# Editing a Nanobody Interface on a Sphingomonad GAF Domain

The nanobody covers a continuous patch of the target's surface, made mostly of loops with short stretches of strand and helix at its edges. The target is a GAF domain-containing protein from Sphingomonadaceae, and the sequence used may be only one domain of it. Everything below, structures and outcomes alike, is computed; no assay has tested any of it.

Target sequence: MDVREARRVAALHDYDILDTPREAAFDEVANLAARLCGTSIAVVNLIDADRQFFKAEVGLDVRETPLETSFCAKAILEDDFLLVPDARLDPRFGCNPLVTGDPHLRFYAGALLKTDDGLPIGTLCVLDTEPRTLTELQQQALKVLANQVWAS

Starting nanobody: QVQLQESGGGLVQAGESLRLSCAASGGTDDIYAMGWFRQAPGKEREFVASILRRSKFTYAMDFVKGRFTISRDNSKNTLYLQMNSLKPEDTAVYYCAAGPYSLRLSNPEGYAYWGQGTQVTVSS

Predicted structure:
């Protein structure tokens, strides 16, 4: 783990949010994101050193997965947003087991959750099993929600 | 290849308990999720409970909460299902399942490895 990644992970751990129970505030944001974007899946996701932890989820029945197949692990490498209209056509995801097998993901959009000093510790994201795109308004709504849920 | 072997099934009376075991062998580093499914005659295979290697949380269907407890012994690569207060409707073949990745623990498609099953019969 390089120094930059170590700083990011340490900042995440300082929040004491990993492995904690669901909270209504995060659940409400995930539900709103799914409704605003019309997607079957929405997640408030935190990217740990070797796993992702779902602080809130809609459409899933697990609170943690490994990083190897994570879309959000790629998203935190972006400046502020990642949009994947059809994962089968994207070189980063076309061979991903979550795309070629269950649940057959096609669509991803994720806005970064950042610390006050800009370290990307996770995402507010929406996913679907059908290809789609988002309007500029929907993309902006995700970004605003991501900033608001983490600022509080 | 990962191989899963269930044991502990049998015939019991309603209200009694059973403990199922599932021993995993071969390539077990590829296992991230392990779980139990069951199938009664003429019905579809149904999710019971699951546990992840690293998670403190267990996942179980509402119909078994409070009665069934899933656990694992990582040193033995063994998954357990403690079934208390058994009812005749719990009668089924119980299958152990394992996989490297899962977003939907209740979906059997997400599990790559399956045991042969162990019969649990609960008489009134």
């Amino acid at each position: 783990m390089d120094v930059r990644e170590a700083r990011r992970v340490a900042a995440l751990h300082d929040y004491d949010i990993l492995d904690t129970p669901r909270e209504a505030a995060f659940d409400e944001v995930a539900n709103l994101a799914a409704r605003l974007c019309g997607t079957s899946i929405a997640v408030v996701n935190l990217i740990d050193a070797d796993r992702q932890f779902f602080k809130a989820e809609v459409g899933l029945d697990v609170r943690e997965t490994p990083l190897e197949t994570s879309f959000c692990a790629k998203a935190i490498l972006e400046d502020d947003f990642l949009l994947v209209p059809d994962a089968r056509l994207d070189p980063r995801f076309g061979c991903n087991p979550l795309v070629t097998g269950d649940p057959h993901l096609r669509f991803y959009a994720g806005a970064l959750l950042k610390t006050d000093d800009g370290l990307p510790i996770g995402t507010l994201c929406v996913l679907d099993t059908e290809p789609r795109t988002l309007t500029e308004l929907q993309q902006q709504a995700l970004k605003v929600l991501a900033n608001q849920v983490w600022a509080s | 290849q990962v191989q899963l072997q269930e044991s502990g099934g049998g015939l019991v009376q309603a209200g009694e308990s059973l403990r199922l075991s599932c021993a995993a062998s071969g390539g077990t580093d590829d296992i991230y999720a392990m779980g139990w499914f069951r199938q009664a005659p003429g019905k579809e295979r149904e999710f019971v409970a699951s546990i992840l290697r690293r998670s403190k949380f267990t996942y179980a269907m509402d119909f078994v909460k409070g009665r069934f407890t899933i656990s694992r012994d990582n040193s033995k690569n063994t998954l357990y299902l403690q079934m208390n207060s058994l009812k005749p409707e719990d009668t089924a073949v119980y299958y152990c399942a394992a996989g490297p990745y899962s977003l939907r623990l209740s979906n059997p498609e997400g599990y790559a490895y399956w045991g042969q099953g162990t019969q649990v019969t609960v008489s009134s």

Residues are numbered sequentially along each chain, so nanobody positions do not follow an antibody numbering scheme.

The patch has two characters. Acidic residues (D19, D50, D61, E64, D102) ring it, while F53, F54, L60, V62, P66, P97, L98, P103 and L105 supply greasy surface. The basic R51 and R63 sit among them.

In the starting design, CDR1 contributes Y32, which hydrogen-bonds to the target's E64 and packs against T65 and P66. From CDR2, L52 packs on E64, R54 forms a salt bridge with D50, F57 lies against D19, and Y59 packs on D61 and V62 while bonding to the backbone of R63. CDR3 does the most: L103 packs among F54, L60, L98 and P103; the backbones of L105 and S106 both bond to D61; and N107 and E109 reach the D102 region. Each candidate below is compared with the running best, which at first is this starting design.

## 1. Y32D and Y59M

This candidate edits one tyrosine in CDR1 and another in CDR2. It is expected to reduce affinity severely, and the starting design remains the running best. Y32 bonds to the target's E64 and packs on T65 and P66; Y59 packs on D61 and V62 and bonds to the backbone of R63. The model places neither replacement reliably, so their contacts are unknown. A likely factor is charge, since D32 would bring a negative group towards the acidic E64.

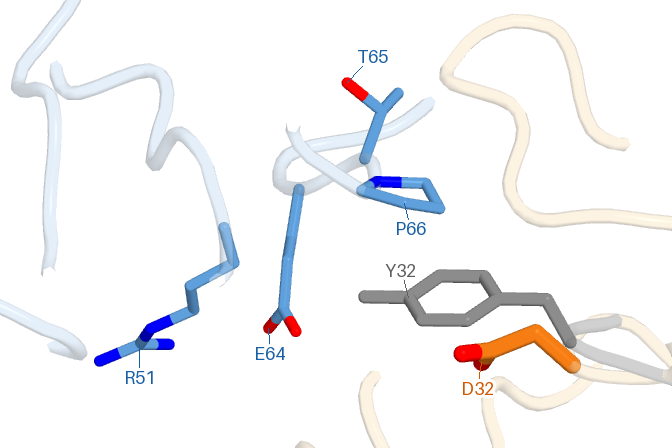
Close-up of Y32D laid onto the earlier design's pose, with target residues R51, E64, T65 and P66; the old side chain is gray, the new one orange and the target blue. Here and below, any dashes link polar atoms that lie close in one sampled model; the discussion ignores those that don't recur across predictions.

## 2. L103Q and S106L

Here two CDR3 positions exchange character, one becoming polar and the other greasy. The modelled interface deteriorates badly, and the edits are dropped. L103 packs on the target's F54, L60, L98 and P103, while S106 bonds to D61 through both backbone and side chain. No dependable position emerges for Q103 or L106. The polar glutamine probably suits that greasy pocket poorly, and leucine cannot replace the serine's side-chain hydrogen bond.

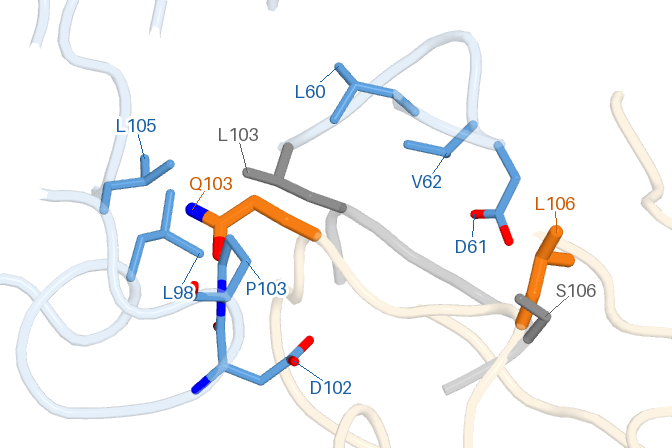
Close-up of L103Q and S106L laid onto the earlier design's pose, with target residues including L60, D61, L98 and P103.

## 3. Y32F and S106D

Y32F removes only a hydroxyl group, while S106D introduces a negative charge. Together they are expected to reduce affinity by a wide margin, so the starting design stands. Y32 and S106 hold E64 and D61 of the target by hydrogen bonds, and the model is unsure where either new side chain goes. Aspartate beside the target's own D61 would probably be repelled, though the pair cannot show how much each edit costs.

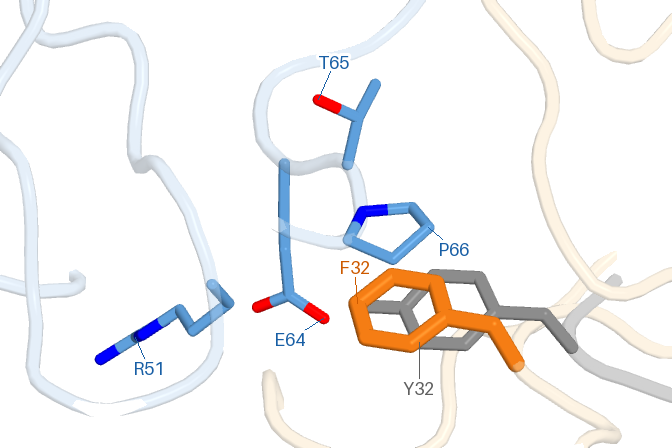
Close-up of Y32F, with target residues R51, E64, T65 and P66.

## 4. Y101G and S106G

Both edits cut a CDR3 side chain back to glycine. Predicted affinity stays about level, and the running best is kept. Y101 has no lasting contact with the target, so little is lost there; G101 only grazes L98. At 106 the hydrogen bonds to D61 disappear, leaving G106 in slight contact with it. Elsewhere, the nanobody's S102 gains a hydrogen bond to D102 and its L103 packs on the target's L105, which may offset the loss.

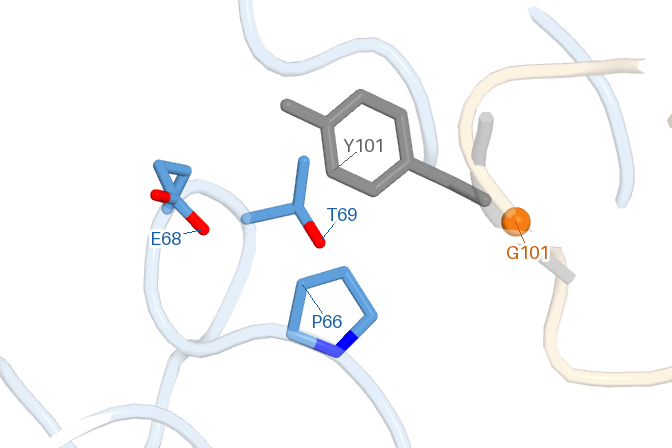
Close-up of Y101G, with target residues P66, E68 and T69.

## 5. R54L and S55M

Two neighbouring CDR2 residues become greasy. The candidate is expected to reduce affinity, and it is not carried forward. R54 forms a salt bridge with the target's D50, although it also lies near the like-charged R51; S55 makes only slight contact with E64. Neither new side chain has a trustworthy position in the model. The simplest inference is that an uncharged leucine cannot replace the salt bridge.

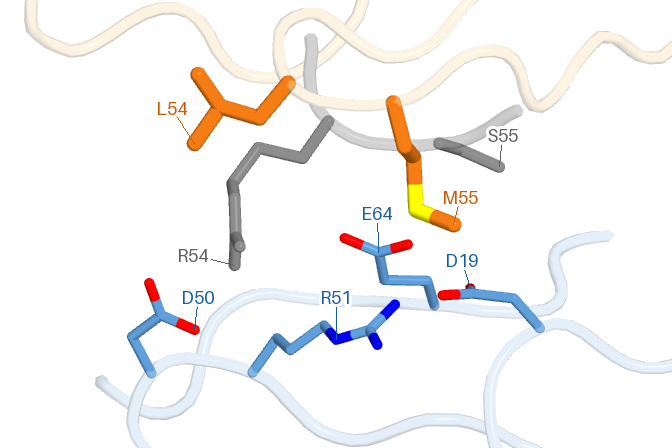
Close-up of R54L and S55M laid onto the earlier design's pose, with target residues D19, D50, R51 and E64.

## 6. L105D and G110R

These CDR3 edits add a negative charge at 105 and a positive one at 110. The modelled interface deteriorates sharply, leaving the starting design in place. L105 bonds to D61 through its backbone and packs on the target's V62, whereas G110 just brushes D102. Where D105 and R110 would settle is unclear. An acidic side chain next to D61 and V62 is probably unfavourable on both charge and polarity; whether R110 helps or harms cannot be separated.

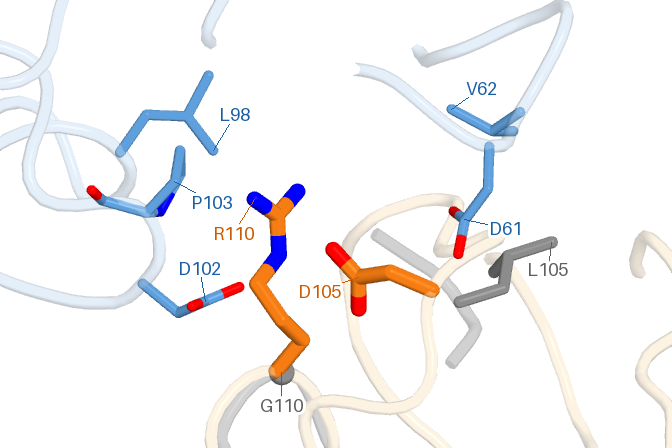
Close-up of L105D and G110R laid onto the earlier design's pose, with target residues D61, V62, L98, D102 and P103.

## 7. Y101I and L105I

Two CDR3 positions become isoleucine. The modelled interface improves, and this candidate becomes the running best. Y101 had no steady partner, but I101 packs on the target's V62 and T65. I105 keeps the backbone hydrogen bond to D61 and the packing on V62, and adds packing on D61. S102 also gains contact with D102, and the nanobody's L103 reaches the target's L105. A compact greasy side chain seems to suit position 101, though the two edits share the gain.

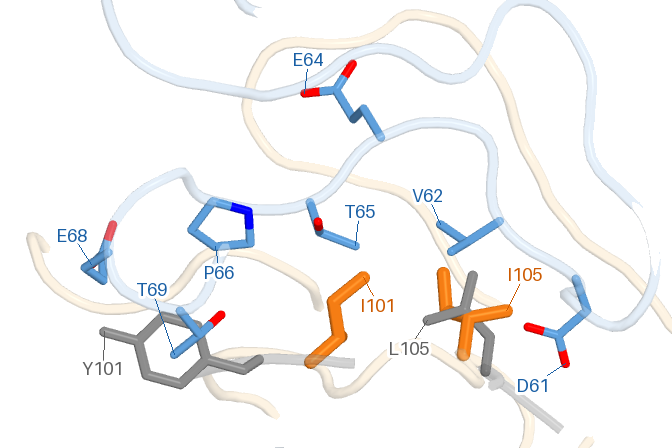
Close-up of Y101I and L105I, with target residues including D61, V62, T65 and P66.

## 8. L103F and S106H

Both CDR3 edits introduce larger, ring-bearing side chains. Affinity is predicted to hold roughly steady, so the running best does not change. F103 still packs on the target's F54, L60 and L98, adds T65 and a backbone-to-backbone hydrogen bond with D61, but loses P103 and L105. H106 keeps its backbone bond to D61 and trades the side-chain bond for packing. Meanwhile Y32 loses its bond to E64 and its packing on T65, while S55 gains a bond to E64. Gains and losses appear to balance.

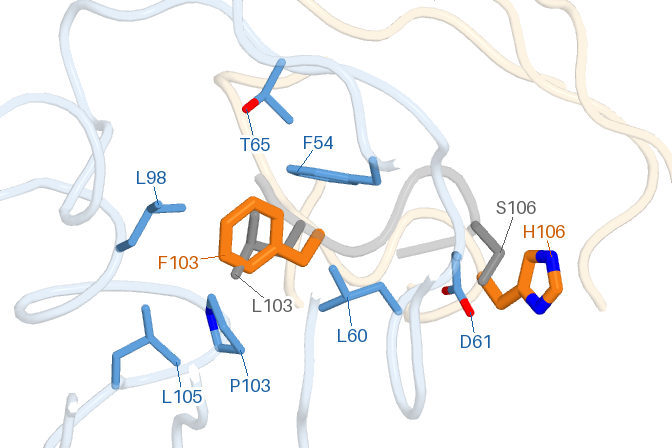
Close-up of L103F and S106H, with target residues including F54, L60, D61 and L98.

## 9. I101Y and E109K

The first edit restores the original tyrosine at 101; the second reverses the charge at 109. This pairing is expected to reduce affinity, and I101 and E109 are retained. I101 packs on the target's V62 and T65, whereas Y101 leans on P66, T69 and L98. E109 packs on D102 and bonds to its backbone despite the like charge, but K109 hardly meets it. Opposite charge alone evidently does not secure a contact here. Packing by Y32 and L52 on E64 also goes, and the separate costs remain unresolved.

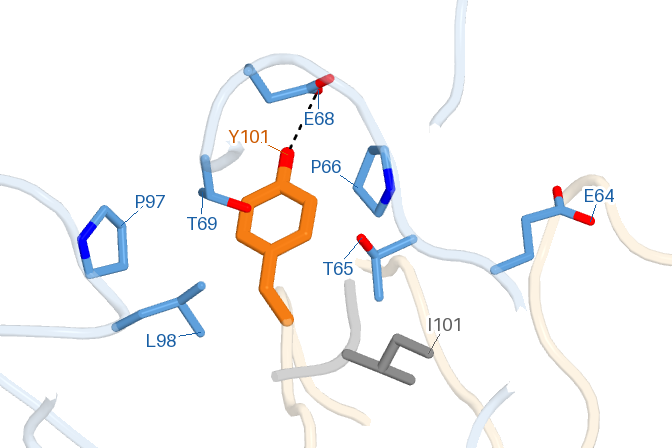
Close-up of I101Y, with target residues including T65, P66, T69 and L98.

## 10. Y32H and L103N

One aromatic and one greasy residue give way to more polar ones. The modelled interface deteriorates drastically, and neither edit is kept. Y32 bonds to the target's E64 and packs on E64, T65 and P66; L103 packs on F54, L60, L98, P103 and L105. The model gives no firm placement for H32 or N103. Asparagine is small and polar, which probably makes it a poor filling for the greasy pocket, as with the glutamine tried there earlier.

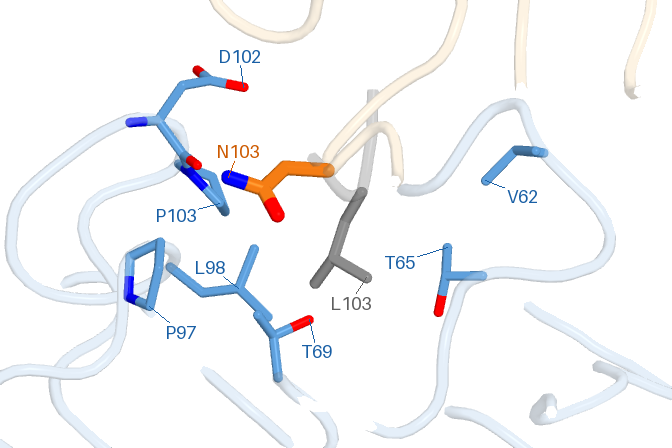
Close-up of L103N laid onto the earlier design's pose, with target residues including V62, L98, D102 and P103.

## 11. S106Q and G110S

Two CDR3 positions receive longer or more polar side chains. The pair is expected to enhance affinity and becomes the running best. Q106 keeps the backbone hydrogen bond to D61 and packs on that residue, giving up the serine's side-chain bond. S110 forms a hydrogen bond to D102, where glycine had no steady contact. R54 also gains a salt bridge with the target's E68, although Y32 loses its bond to E64. The new polar contact at 110 plausibly helps, but the gain belongs to the pair.

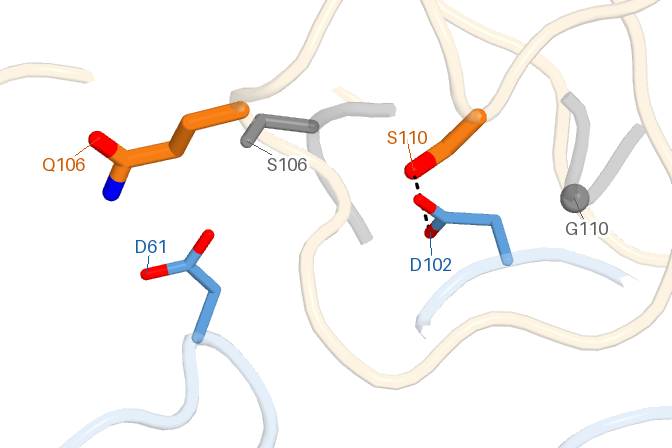
Close-up of S106Q and G110S, with target residues D61 and D102.

## 12. L52Q and F57I

In CDR2, a leucine becomes polar and a phenylalanine becomes a smaller greasy residue. The modelled interface deteriorates, so the edits are set aside. L52 packs on the target's V62, which Q52 scarcely meets. F57 packs on D19, F53, R63 and E64, but I57 keeps only E64. The nanobody's K56 also loses its salt bridge with D19. Isoleucine's smaller reach is a reasonable explanation for part of the loss.

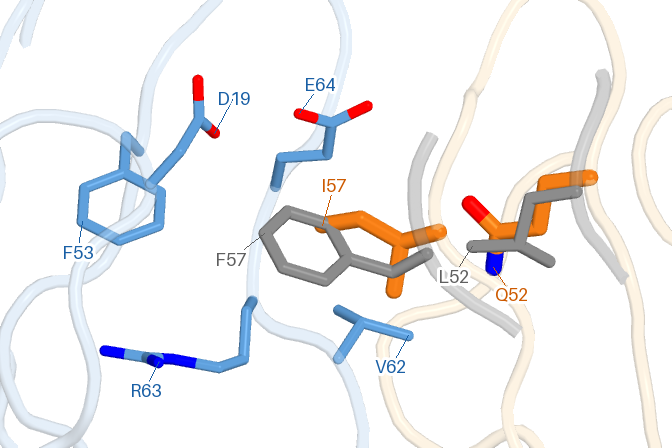
Close-up of F57I and L52Q, with target residues D19, F53, V62, R63 and E64.

## 13. S55L and I101E

A small polar residue in CDR2 turns greasy, while a greasy one in CDR3 turns acidic. The predicted loss of affinity is large, and the running best stands. S55 bonds to the target's E64 and packs on it; I101 now packs on P66, T69 and L98. Neither replacement can be placed with confidence. A charged glutamate probably fits poorly against the proline and leucine, and leucine at 55 cannot supply the lost side-chain hydrogen bond.

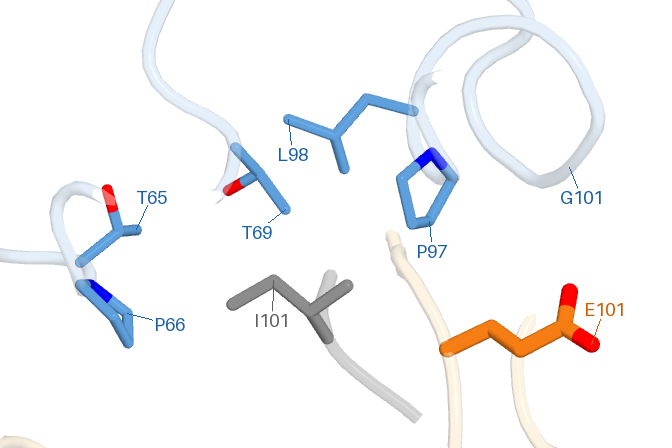
Close-up of I101E laid onto the earlier design's pose, with target residues including T65, P66, T69 and L98.

## 14. S55H and Y59D

This candidate enlarges one CDR2 side chain and replaces another's aromatic ring with an acid. It is expected to reduce affinity heavily, and both edits are discarded. S55 bonds to the target's E64, while Y59 packs on V62 and bonds to the backbone of R63. The modelled positions of H55 and D59 are too uncertain to interpret. Losing the tyrosine's greasy ring beside V62 is one probable cost.

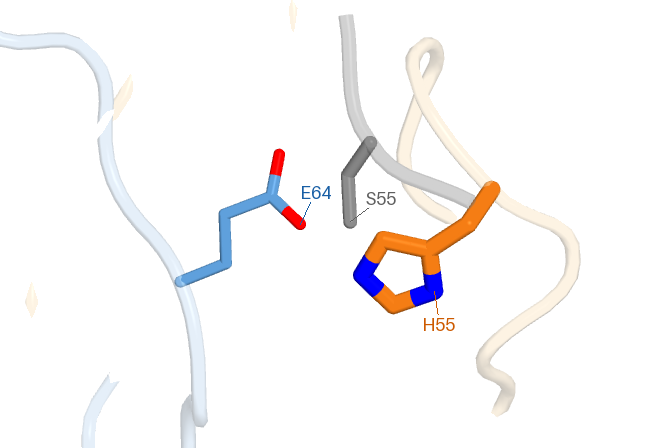
Close-up of S55H, with target residue E64.

## 15. Y59I and I105K

One edit removes an aromatic residue from CDR2, and the other puts a positive charge into CDR3. The modelled interface deteriorates greatly, and the running best is unchanged. Y59 packs on the target's V62 and bonds to the backbone of R63; I105 packs on D61 and V62 and bonds to D61 through its backbone. The new contacts cannot be read with any assurance. Isoleucine has no polar side-chain group to replace tyrosine's hydrogen bond, which probably contributes.

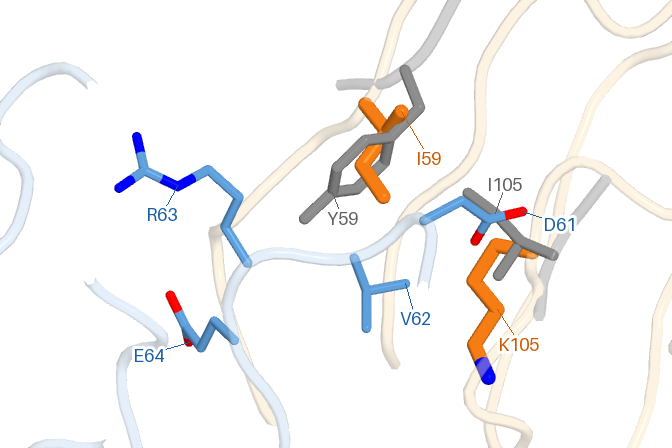
Close-up of Y59I and I105K, with target residues D61, V62, R63 and E64.

## 16. Y32F and Q106S

Y32F returns with a different partner, an edit that restores the original serine at 106. The pair is expected to reduce affinity, so Y32 and Q106 stay. Y32 packs on the target's P66 at this stage, and F32 has no steady contact at all. S106 keeps the backbone bond to D61 and exchanges glutamine's packing for a side-chain hydrogen bond. Phenylalanine retains the aromatic ring, so the contacts do not make clear why its packing is lost.

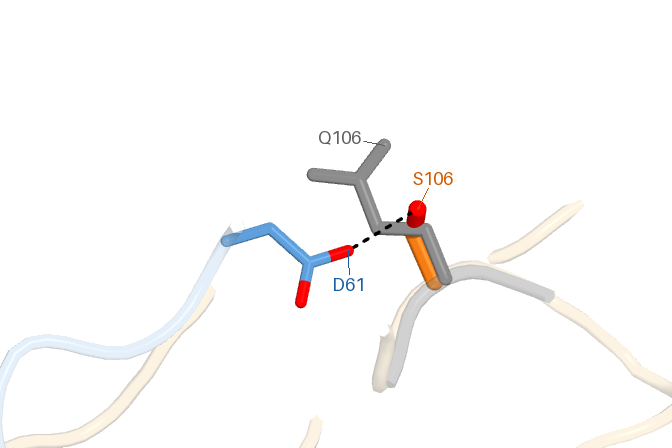
Close-up of Q106S, with target residue D61.

## 17. F57R and G99A

A CDR2 aromatic becomes a positive residue, and a CDR3 glycine gains a methyl group. The modelled interface improves, making this the running best. F57 packs on the target's D19, F53, R63 and E64; R57 instead forms salt bridges with D19 and E64 and still packs on R63, despite its like-charged neighbour R51. Position 99 has no steady contact before or after. Y32 also regains a hydrogen bond, now to the backbone of E64. The opposite charges at 57 are the likelier source of the gain, though G99A is not tested separately.

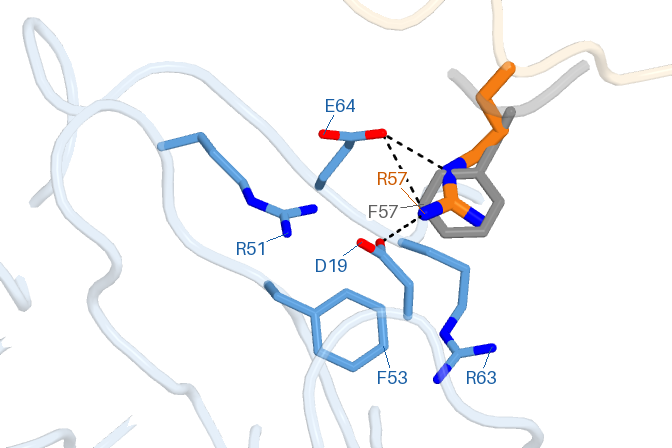
Close-up of F57R, with target residues D19, R51, F53, R63 and E64.

## 18. Y32H and P100L

Histidine is tried again in CDR1, now alongside a proline-to-leucine edit in CDR3. The candidate is expected to reduce affinity profoundly, and it is rejected. H32 still packs on the target's T65 and P66 but lacks the bond that Y32 makes to the backbone of E64. Position 100 touches nothing steadily in either version, yet the neighbouring I101 loses its packing on T65 and P97. These modest changes do not fully explain so large a loss.

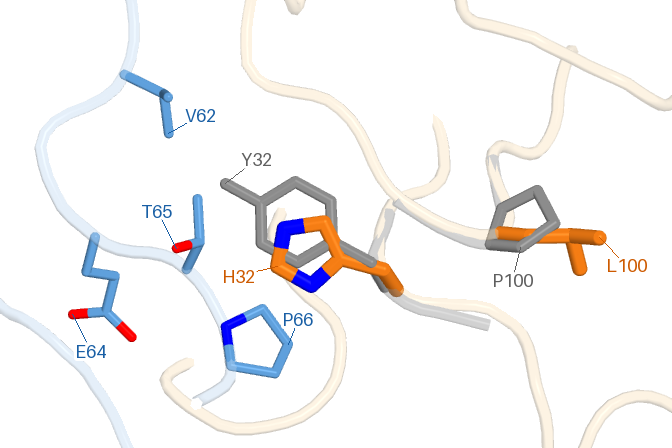
Close-up of Y32H and P100L, with target residues V62, E64, T65 and P66.

## The Final Design and What the Target Favours

The best design overall is the one carrying F57R and G99A on top of Y101I, L105I, S106Q and G110S. It is expected to bind far more strongly than the starting design, and its modelled interface is a confident one.

Final nanobody: QVQLQESGGGLVQAGESLRLSCAASGGTDDIYAMGWFRQAPGKEREFVASILRRSKRTYAMDFVKGRFTISRDNSKNTLYLQMNSLKPEDTAVYYCAAAPISLRIQNPESYAYWGQGTQVTVSS

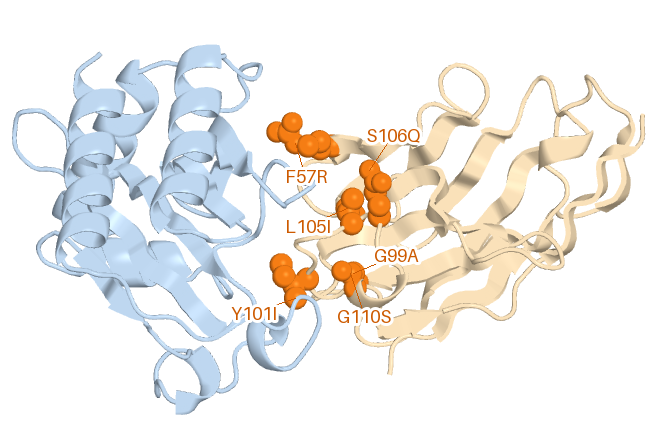
The whole final complex, with the target pale blue, the nanobody pale orange and the side chains that differ from the start shown as orange spheres.

The predictions favour a greasy centre with polar and charged contacts around it. At 103, leucine fills the pocket formed by the target's F54, L60, L98 and P103. Phenylalanine is tolerated in its one pairing, while glutamine and asparagine both appear in candidates with large losses. At 105, a greasy residue suits V62 while the backbone holds D61; aspartate and lysine both accompany severe losses. At 101, isoleucine is the best choice seen, packing in the final model on T65, P66, T69, P97 and L98. Glycine is neutral when tried against the original tyrosine, and glutamate coincides with a large loss.

Tyrosine is favoured at 32 and 59, where it combines packing with a hydrogen bond in the final model. Every replacement tried at either position belongs to a candidate that fares worse, though always with a second edit.

Around the rim, the acidic target residues make well-placed positive charge attractive. R57 meets D19 and E64, and R104, never edited, meets D102. Charge alone is not a rule: E109 outlasts lysine in the one pairing that tests it. Small polar residues look suitable at 55, facing E64, and at 110, facing D102. Position 106 is more permissive: glutamine is favoured, and glycine and histidine are neutral in their pairings, but leucine and aspartate occur in candidates that lose heavily.

The main things to avoid are polar or charged side chains in the greasy centre, and added negative charge facing D61 or E64. Because every candidate combines two edits, these lessons describe patterns across pairs, and the share owed to any single residue remains uncertain.